# Nanobody design against SecB

The target is preprotein translocase subunit SecB from Thermoanaerobacteraceae.

Target sequence: MEDNYKEMIKNIELVNIYLSKLNCIRTSDHKKLLQGINVNFNHNFELGELRGDNFDCKASFNVKGVKEDIEILEINAEFIATYHLENASNIDKELIDKFVKINLPLNVWPYGRELISSMTVRMGLPPLILSTYKIV

Starting nanobody (both chains are numbered sequentially): QVQLQESGGGLVQAGGSLRLSCAASAANFEDYAAGWYRQAPGKERAAAAAAYSDGTIYAADSVKGRFTISRDNAKNTVYLQMNSLKPEDTAVYYCAAAEGSDNWFFYWGQGTQVTVSS

Predicted structure:
Amino acid sequence: MEDNYKEMIKNIELVNIYLSKLNCIRTSDHKKLLQGINVNFNHNFELGELRGDNFDCKASFNVKGVKEDIEILEINAEFIATYHLENASNIDKELIDKFVKINLPLNVWPYGRELISSMTVRMGLPPLILSTYKIV
Amino acid sequence: QVQLQESGGGLVQAGGSLRLSCAASAANFEDYAAGWYRQAPGKERAAAAAAYSDGTIYAADSVKGRFTISRDNAKNTVYLQMNSLKPEDTAVYYCAAAEGSDNWFFYWGQGTQVTVSS
């Protein structure tokens, strides 16, 4: 497992990252936005399509702002990261699942972090800045 | 419980300059993002410039090259240098600061009026 994983990683190349979905909603009730908001942040990283020597990964980032138990702000974003790996469709799924869990976040987190902060500013609010991704 | 106090607003002729200051009453202000927002008559409040805690700077297209945001974390202060002012810059300018992601709290100052006469 470990030697096979290390060898796979040496041969994986990130080819592209692009934003595939974006939805931003905020309340028109400005009174609910005058001070701090409780924020629920969620993310999901999963394997997408395998296409010969390429495979896609999906990286979803969700921010929900809640005031008095009412949702008043939401940002949903999905990025697609495309990786090149010779014969990707033949690779042991366990190895690719590990890659999605361990390595994918390192590549995509900065994209989600930047998008969320820039969108909150464009939505007329102070920037929401996610913490850096921590490996523990 | 962060309090923000703006100063430096006032009346200025077109082409002139003003420097706004925002003093924050917060421990660890260096962990906050901070910025300047403005609300012109009849318009929504919108971001003018923001300084992120990691040193990243945002400026709206309408003020790029004319407005410069800076921060002094030792003094818990954010500045907005406004040059080449235009009548359309007339607005109430608000300081804002934001903390943390889990309980994203942000605070607004009371606002300071900037009026640019032709």

All structures and effects on binding described here are computational predictions, not measurements.

## 1. A98T + F106Y

This variant scores below the starting design, which remains the baseline. In the binder's CDR3, Ala98 rests on SecB Pro126, while Phe106 lies against SecB Leu33, Gln35, Ile37, Leu125 and Pro126. Added hydroxyls and bulk may crowd this largely nonpolar patch, but the variant cannot be placed reliably on the target.

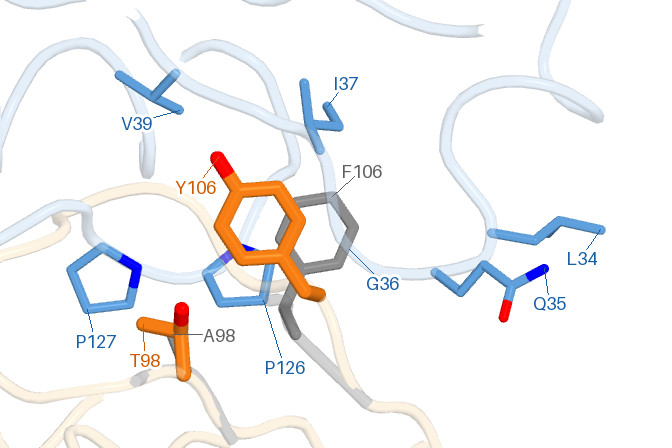
A98T + F106Y overlaid on the earlier pose near SecB Ile37 and Pro126, with old side chains gray, new ones orange and target residues blue. Each close-up shows one of several predicted models, with close polar atoms joined by dashes; the description keeps to bonds found in a majority of the models.

## 2. A97V + D102N

The pair underperforms in silico. The original CDR3 residues only graze the target, Ala97 at SecB Pro126 and Asp102 at SecB Val39. Such light contacts do not explain the decline, and the variant's binding mode is uncertain.

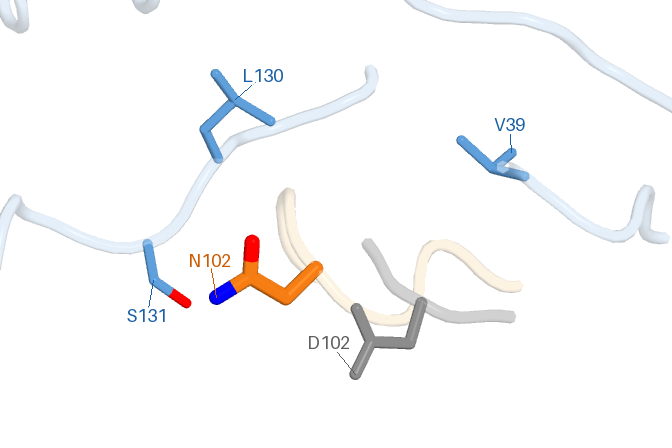
D102N overlaid on the earlier pose near SecB Val39, Leu130 and Ser131.

## 3. D102W

D102W is predicted to impair binding. It replaces a small acid with a large aromatic ring beside SecB Val39, but no dependable model emerges to show where the ring goes.

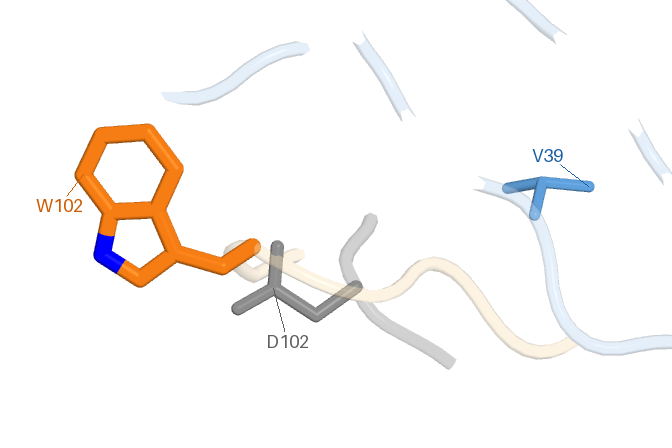
D102W beside SecB Val39.

## 4. A98L + F105I

These mutations score below the baseline. Binder Ala98 contacts SecB Pro126, and binder Phe105 covers SecB Gly36. Leucine may be too large for the alanine's space, although an unresolved pose leaves either mutation suspect.

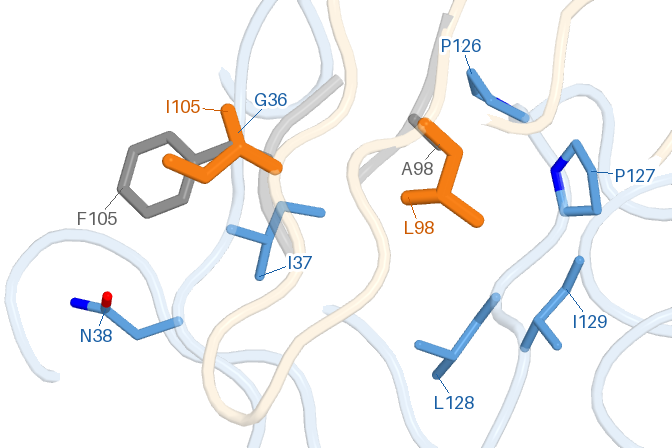
A98L + F105I overlaid on the earlier pose near SecB Gly36 and Pro126.

## 5. A33V + W104L + F106I

The triple variant underperforms in silico. Ala33 in CDR1 touches SecB Pro127, and binder Phe106 adjoins SecB Ile37 and Pro126. Binder Trp104 reaches SecB Val39, Leu73, Thr120, Leu125, Pro127 and Leu128. Leucine probably cannot fill that broad hydrophobic site, but there is no reliable complex to confirm this.

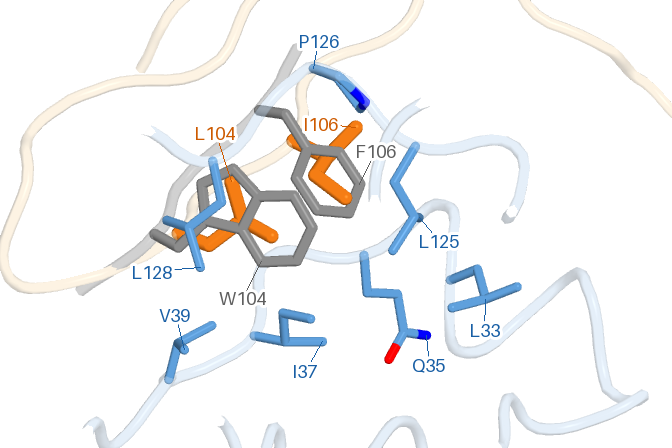
W104L + F106I among SecB Ile37, Val39, Leu125 and Pro126.

## 6. Y58T

Y58T is predicted to weaken binding. Tyr58 in CDR2 leans on Val121 of a SecB helix. The variant's placement is uncertain, but threonine is plausibly too short to cover that hydrophobic side chain.

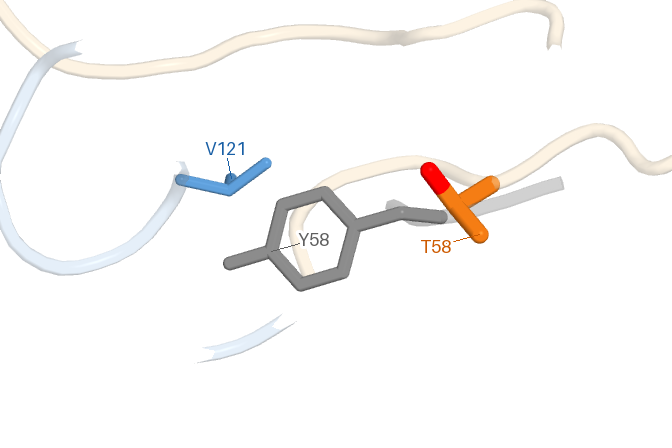
Y58T beside SecB Val121.

## 7. S101T + W104Y + F105R

This variant scores about level with the baseline and is not adopted. Binder Ser101 originally touches SecB Leu130, Trp104 fills the hydrophobic site around SecB Leu125, and Phe105 lies on SecB Gly36. Tyrosine may partly stand in for tryptophan, but without a trustworthy pose the tie is weak evidence.

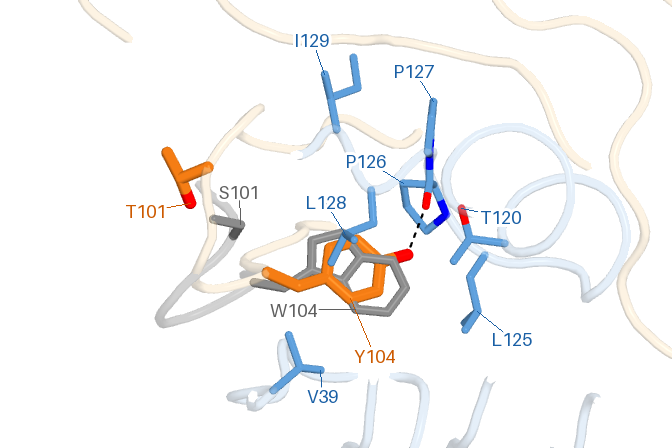
S101T + W104Y near SecB Val39, Leu125 and Leu128.

## 8. F106M

F106M scores below the baseline. A flexible chain replaces the binder's ring between SecB Leu33, Ile37 and Pro126. Methionine may fit this patch less snugly, though its contacts cannot be established.

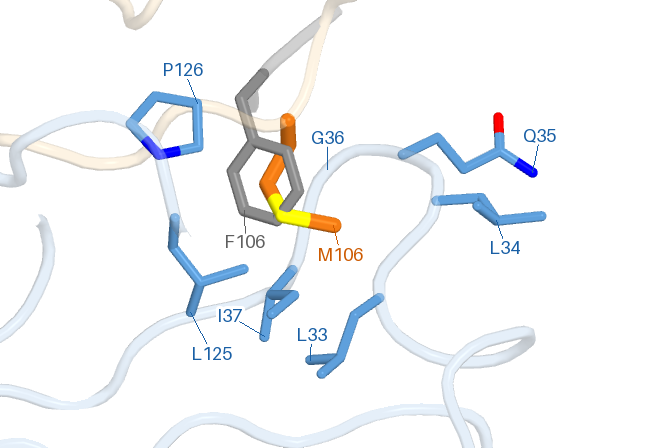
F106M overlaid on the earlier pose near SecB Leu33, Ile37 and Pro126.

## 9. S101F + F105L

This pair outperforms the baseline by a wide margin in silico and replaces it. Where binder Ser101 reached only SecB Leu130, phenylalanine meets SecB Val39, Phe41, Leu128, Ile129 and Leu130. Binder Leu105 merely brushes SecB Gln35 and Gly36.

Elsewhere, binder Ala47 gains contact with SecB Val121, and binder Phe106 forms a backbone hydrogen bond with SecB Gln35. Burying a ring in the hydrophobic cluster is a plausible explanation, although neither mutation is tested alone.

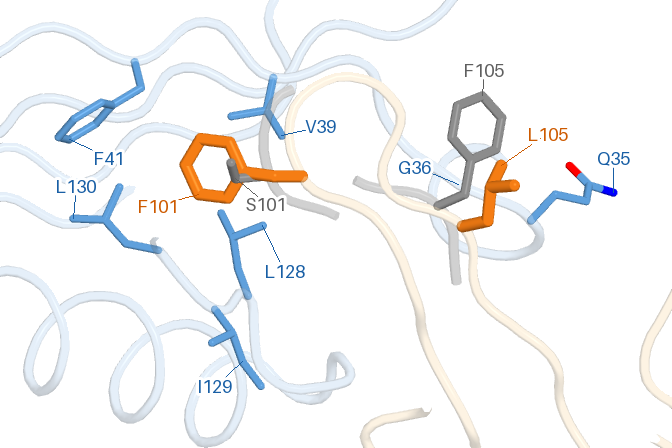
S101F + F105L with SecB Gly36, Val39, Phe41 and Leu128 to Leu130.

## 10. D102P

D102P is predicted to impair binding severely. In the new baseline, binder Asp102 makes a backbone hydrogen bond with Val39 on a SecB strand. Proline lacks an amide hydrogen and restricts the backbone, so it may disturb this pairing. The variant itself has no well-defined pose.

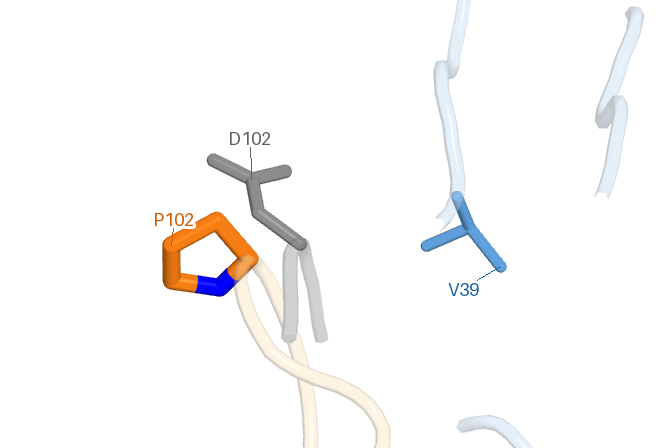
D102P beside SecB Val39.

## 11. A34V

A34V scores above the baseline and is carried forward. Neither alanine nor valine at this CDR1 position contacts the target consistently. However, binder Ala50 gains contact with SecB Val121, and binder Tyr58 with SecB Arg122. Valine may fill space within the nanobody and so adjust how CDR2 meets the helix.

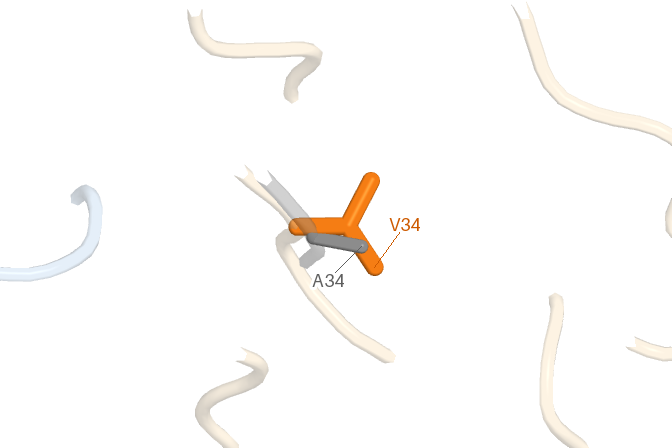
A34V, with no target residue close enough to be drawn.

## 12. D102F + L105V

This variant falls far below the baseline in silico. Binder Asp102 pairs with the backbone of SecB Val39, while binder Leu105 skims SecB Gln35 and Gly36. The mutations might reshape CDR3 along this stretch, but the model is too uncertain to separate their effects.

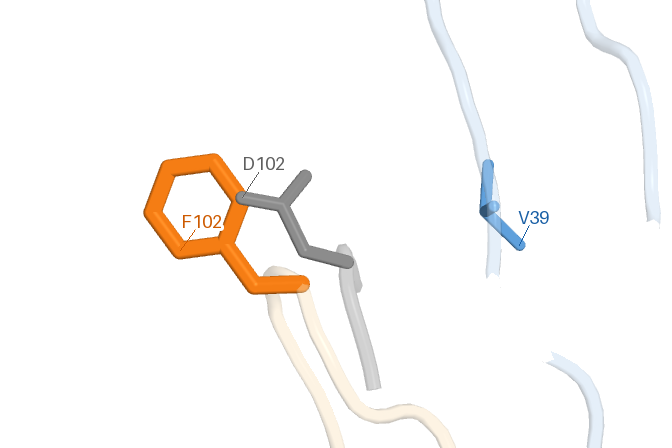
D102F overlaid on the earlier pose beside SecB Val39.

## 13. D102I

D102I underperforms badly in silico. Isoleucine keeps the backbone hydrogen bond with SecB Val39, and binder Trp104 gains contact with SecB Leu73. Meanwhile, binder Ala50 loses SecB Val121 and binder Tyr58 loses SecB Arg122. The nanobody may shift against the helix, though these changes hardly account for so large a drop.

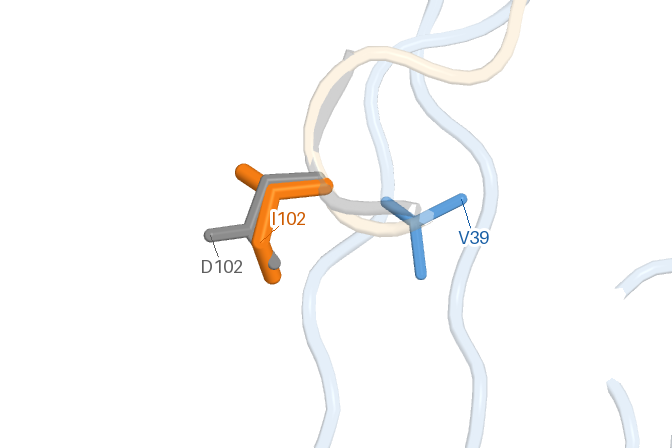
D102I beside SecB Val39.

## 14. Y52V + F106L

The pair is predicted to improve binding and becomes the baseline. In CDR2, Val52 keeps the tyrosine's contacts with SecB Pro127 and Ile129 but gives up SecB Ser117. Binder Leu106 retains SecB Gln35, Ile37 and Pro126, losing the other contacts and the backbone bond to Gln35.

Binder Tyr58 trades SecB Arg122 for Ser117 and Ser118, and framework Tyr37 gains SecB Pro126. The smaller side chains may let their neighbors settle closer to the target.

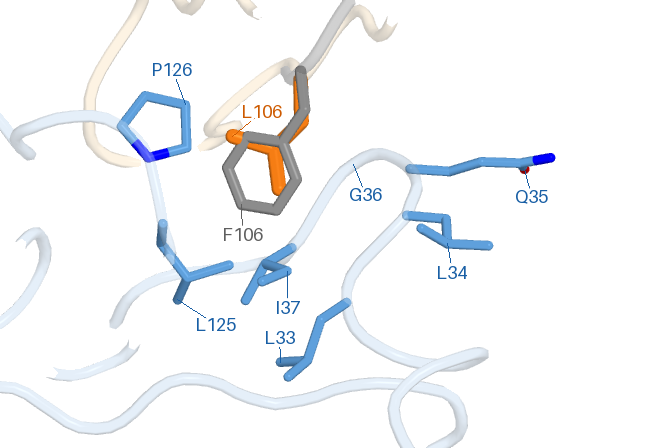
F106L among SecB Gln35, Ile37, Leu125 and Pro126.

## 15. A98S + D102F + L106I

This variant outperforms the baseline in silico, and all three mutations are kept. Binder Ser98 stays on SecB Pro126, Phe102 preserves the backbone bond with SecB Val39, and Ile106 holds SecB Ile37 and Pro126 while releasing Gln35. Binder Tyr37 loses SecB Pro126, and binder Ala50 loses SecB Val121.

These contacts do not explain the gain. D102F and isoleucine at binder position 106 both appeared in losing variants, so their effects may depend on the accompanying residues.

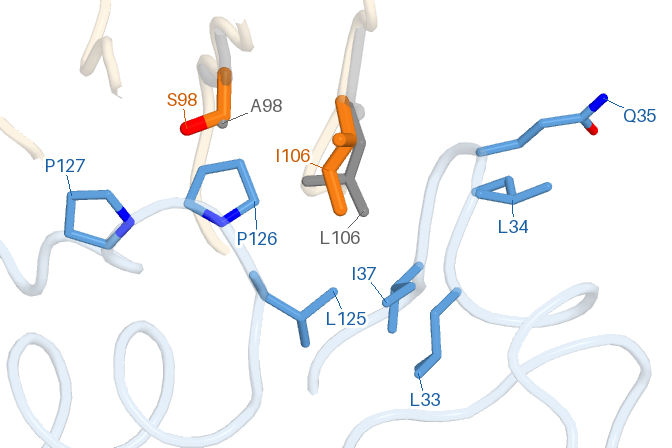
A98S + L106I near SecB Ile37, Pro126 and Pro127.

## 16. V52L + W104F + I106D

The combination scores far below the baseline and yields no credible pose. Binder Val52 sits on SecB Pro127 and Ile129, Trp104 spans SecB Ile37, Val39, Thr120, Leu125 and Leu128, and Ile106 touches SecB Ile37 and Pro126. Putting aspartate against nonpolar groups is probably costly, and the smaller ring at binder position 104 may leave a gap.

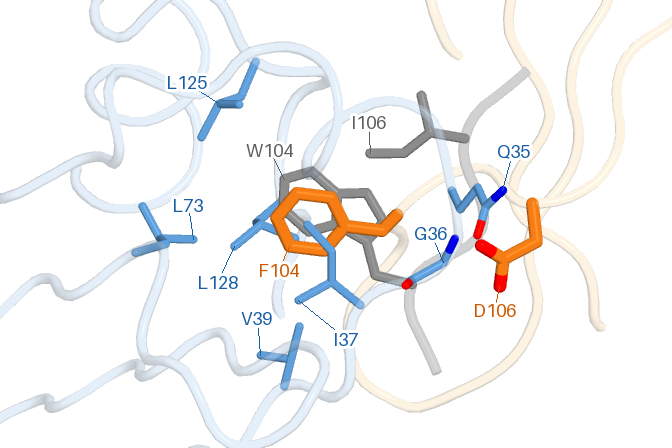
W104F + I106D near SecB Ile37, Val39, Leu125 and Leu128.

## 17. A50F + V52T + A96Y

These mutations are predicted to impair binding sharply. Binder Phe50 adds SecB Val121 to its Pro127 contact, and binder Tyr96 presses on SecB Pro126 and Pro127, where alanine only grazed Pro126. The more polar binder Thr52 loses SecB Pro127 and scarcely reaches Ile129.

Binder Ala33, Ala47 and Tyr58 also lose SecB Pro127, Val121 and Ser117, respectively. The new rings may prop the surfaces apart, gaining contacts at their neighbors' expense.

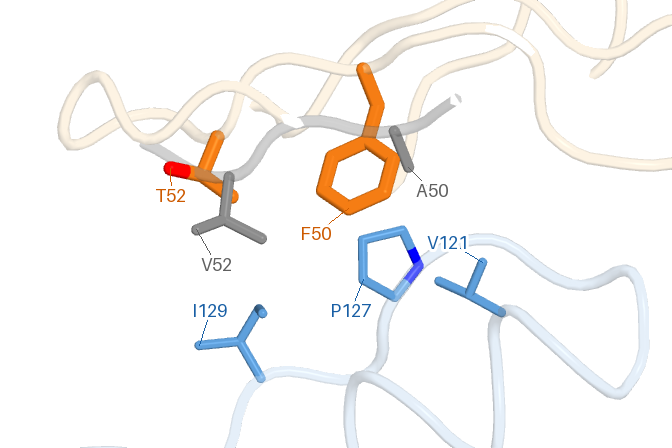
A50F + V52T beside SecB Val121, Pro127 and Ile129.

## 18. A33L + D54Y + Y58T

This variant underperforms heavily in silico, with no reliable placement on the target. Leucine may crowd SecB Pro127, where binder Ala33 fits. D54Y removes the charge behind a CDR2 salt bridge to SecB Arg113. Y58T, already unfavorable alone, removes a ring that now covers SecB Ser117, Ser118, Val121 and Pro127.

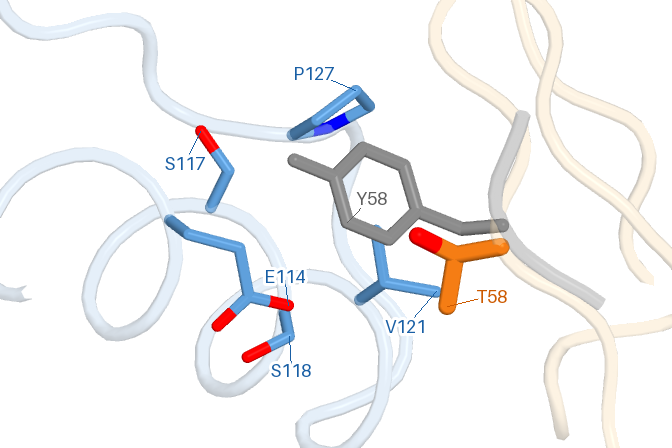
Y58T overlaid on the earlier pose near SecB Ser117, Ser118, Val121 and Pro127.

## Final design

The best design is variant 15, carrying A34V + Y52V + A98S + S101F + D102F + F105L + F106I. It scores far above the starting nanobody, and its interface is predicted with confidence.

Final sequence: QVQLQESGGGLVQAGGSLRLSCAASAANFEDYAVGWYRQAPGKERAAAAAAVSDGTIYAADSVKGRFTISRDNAKNTVYLQMNSLKPEDTAVYYCAASEGFFNWLIYWGQGTQVTVSS

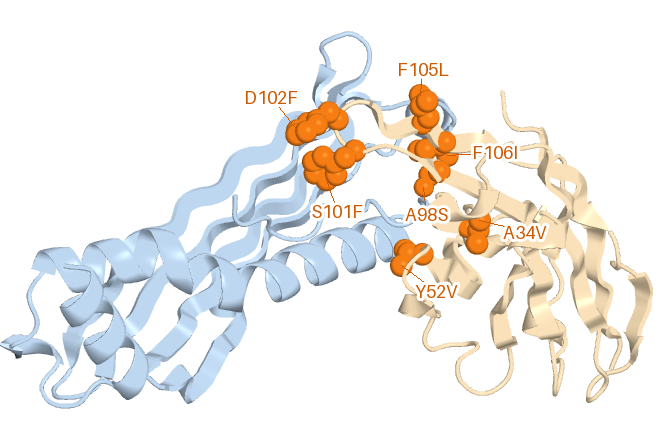
The final complex, with SecB pale blue, the binder pale orange and side chains that differ from the start as orange spheres.

## What the predictions favor

The predictions favor large aromatics at binder positions 101 and 104, with phenylalanine in SecB's Val39/Phe41/Leu128 cluster and tryptophan near SecB Thr120 and Leu125. Binder residues 102 and 104 also pair through their backbones with SecB Val39 and Ile37. The side chain at binder position 102 is sensitive, and phenylalanine is retained there only as part of a combination.

Around SecB Pro126 and Pro127, the favored binder residues are small or compact: Ala33, Ala50, Val52, Ser98 and Ile106. Binder Val34 seems to help indirectly.

On the SecB helix, the modelled interface uses binder Tyr58 over Val121 and binder Asp54 against Arg113. In the framework, Tyr37 and Trp108 hydrogen-bond to the backbones of SecB Leu125 and Leu34, and Glu44 forms a salt bridge with SecB Arg26.

The predictions argue against shortening binder Tyr58 to threonine, and against proline, isoleucine or tryptophan at binder position 102. With less certainty, since these mutations came in groups, they also disfavor shrinking Trp104, placing a charge at binder position 106 and enlarging the binder's alanines into bulky residues opposite the two SecB prolines.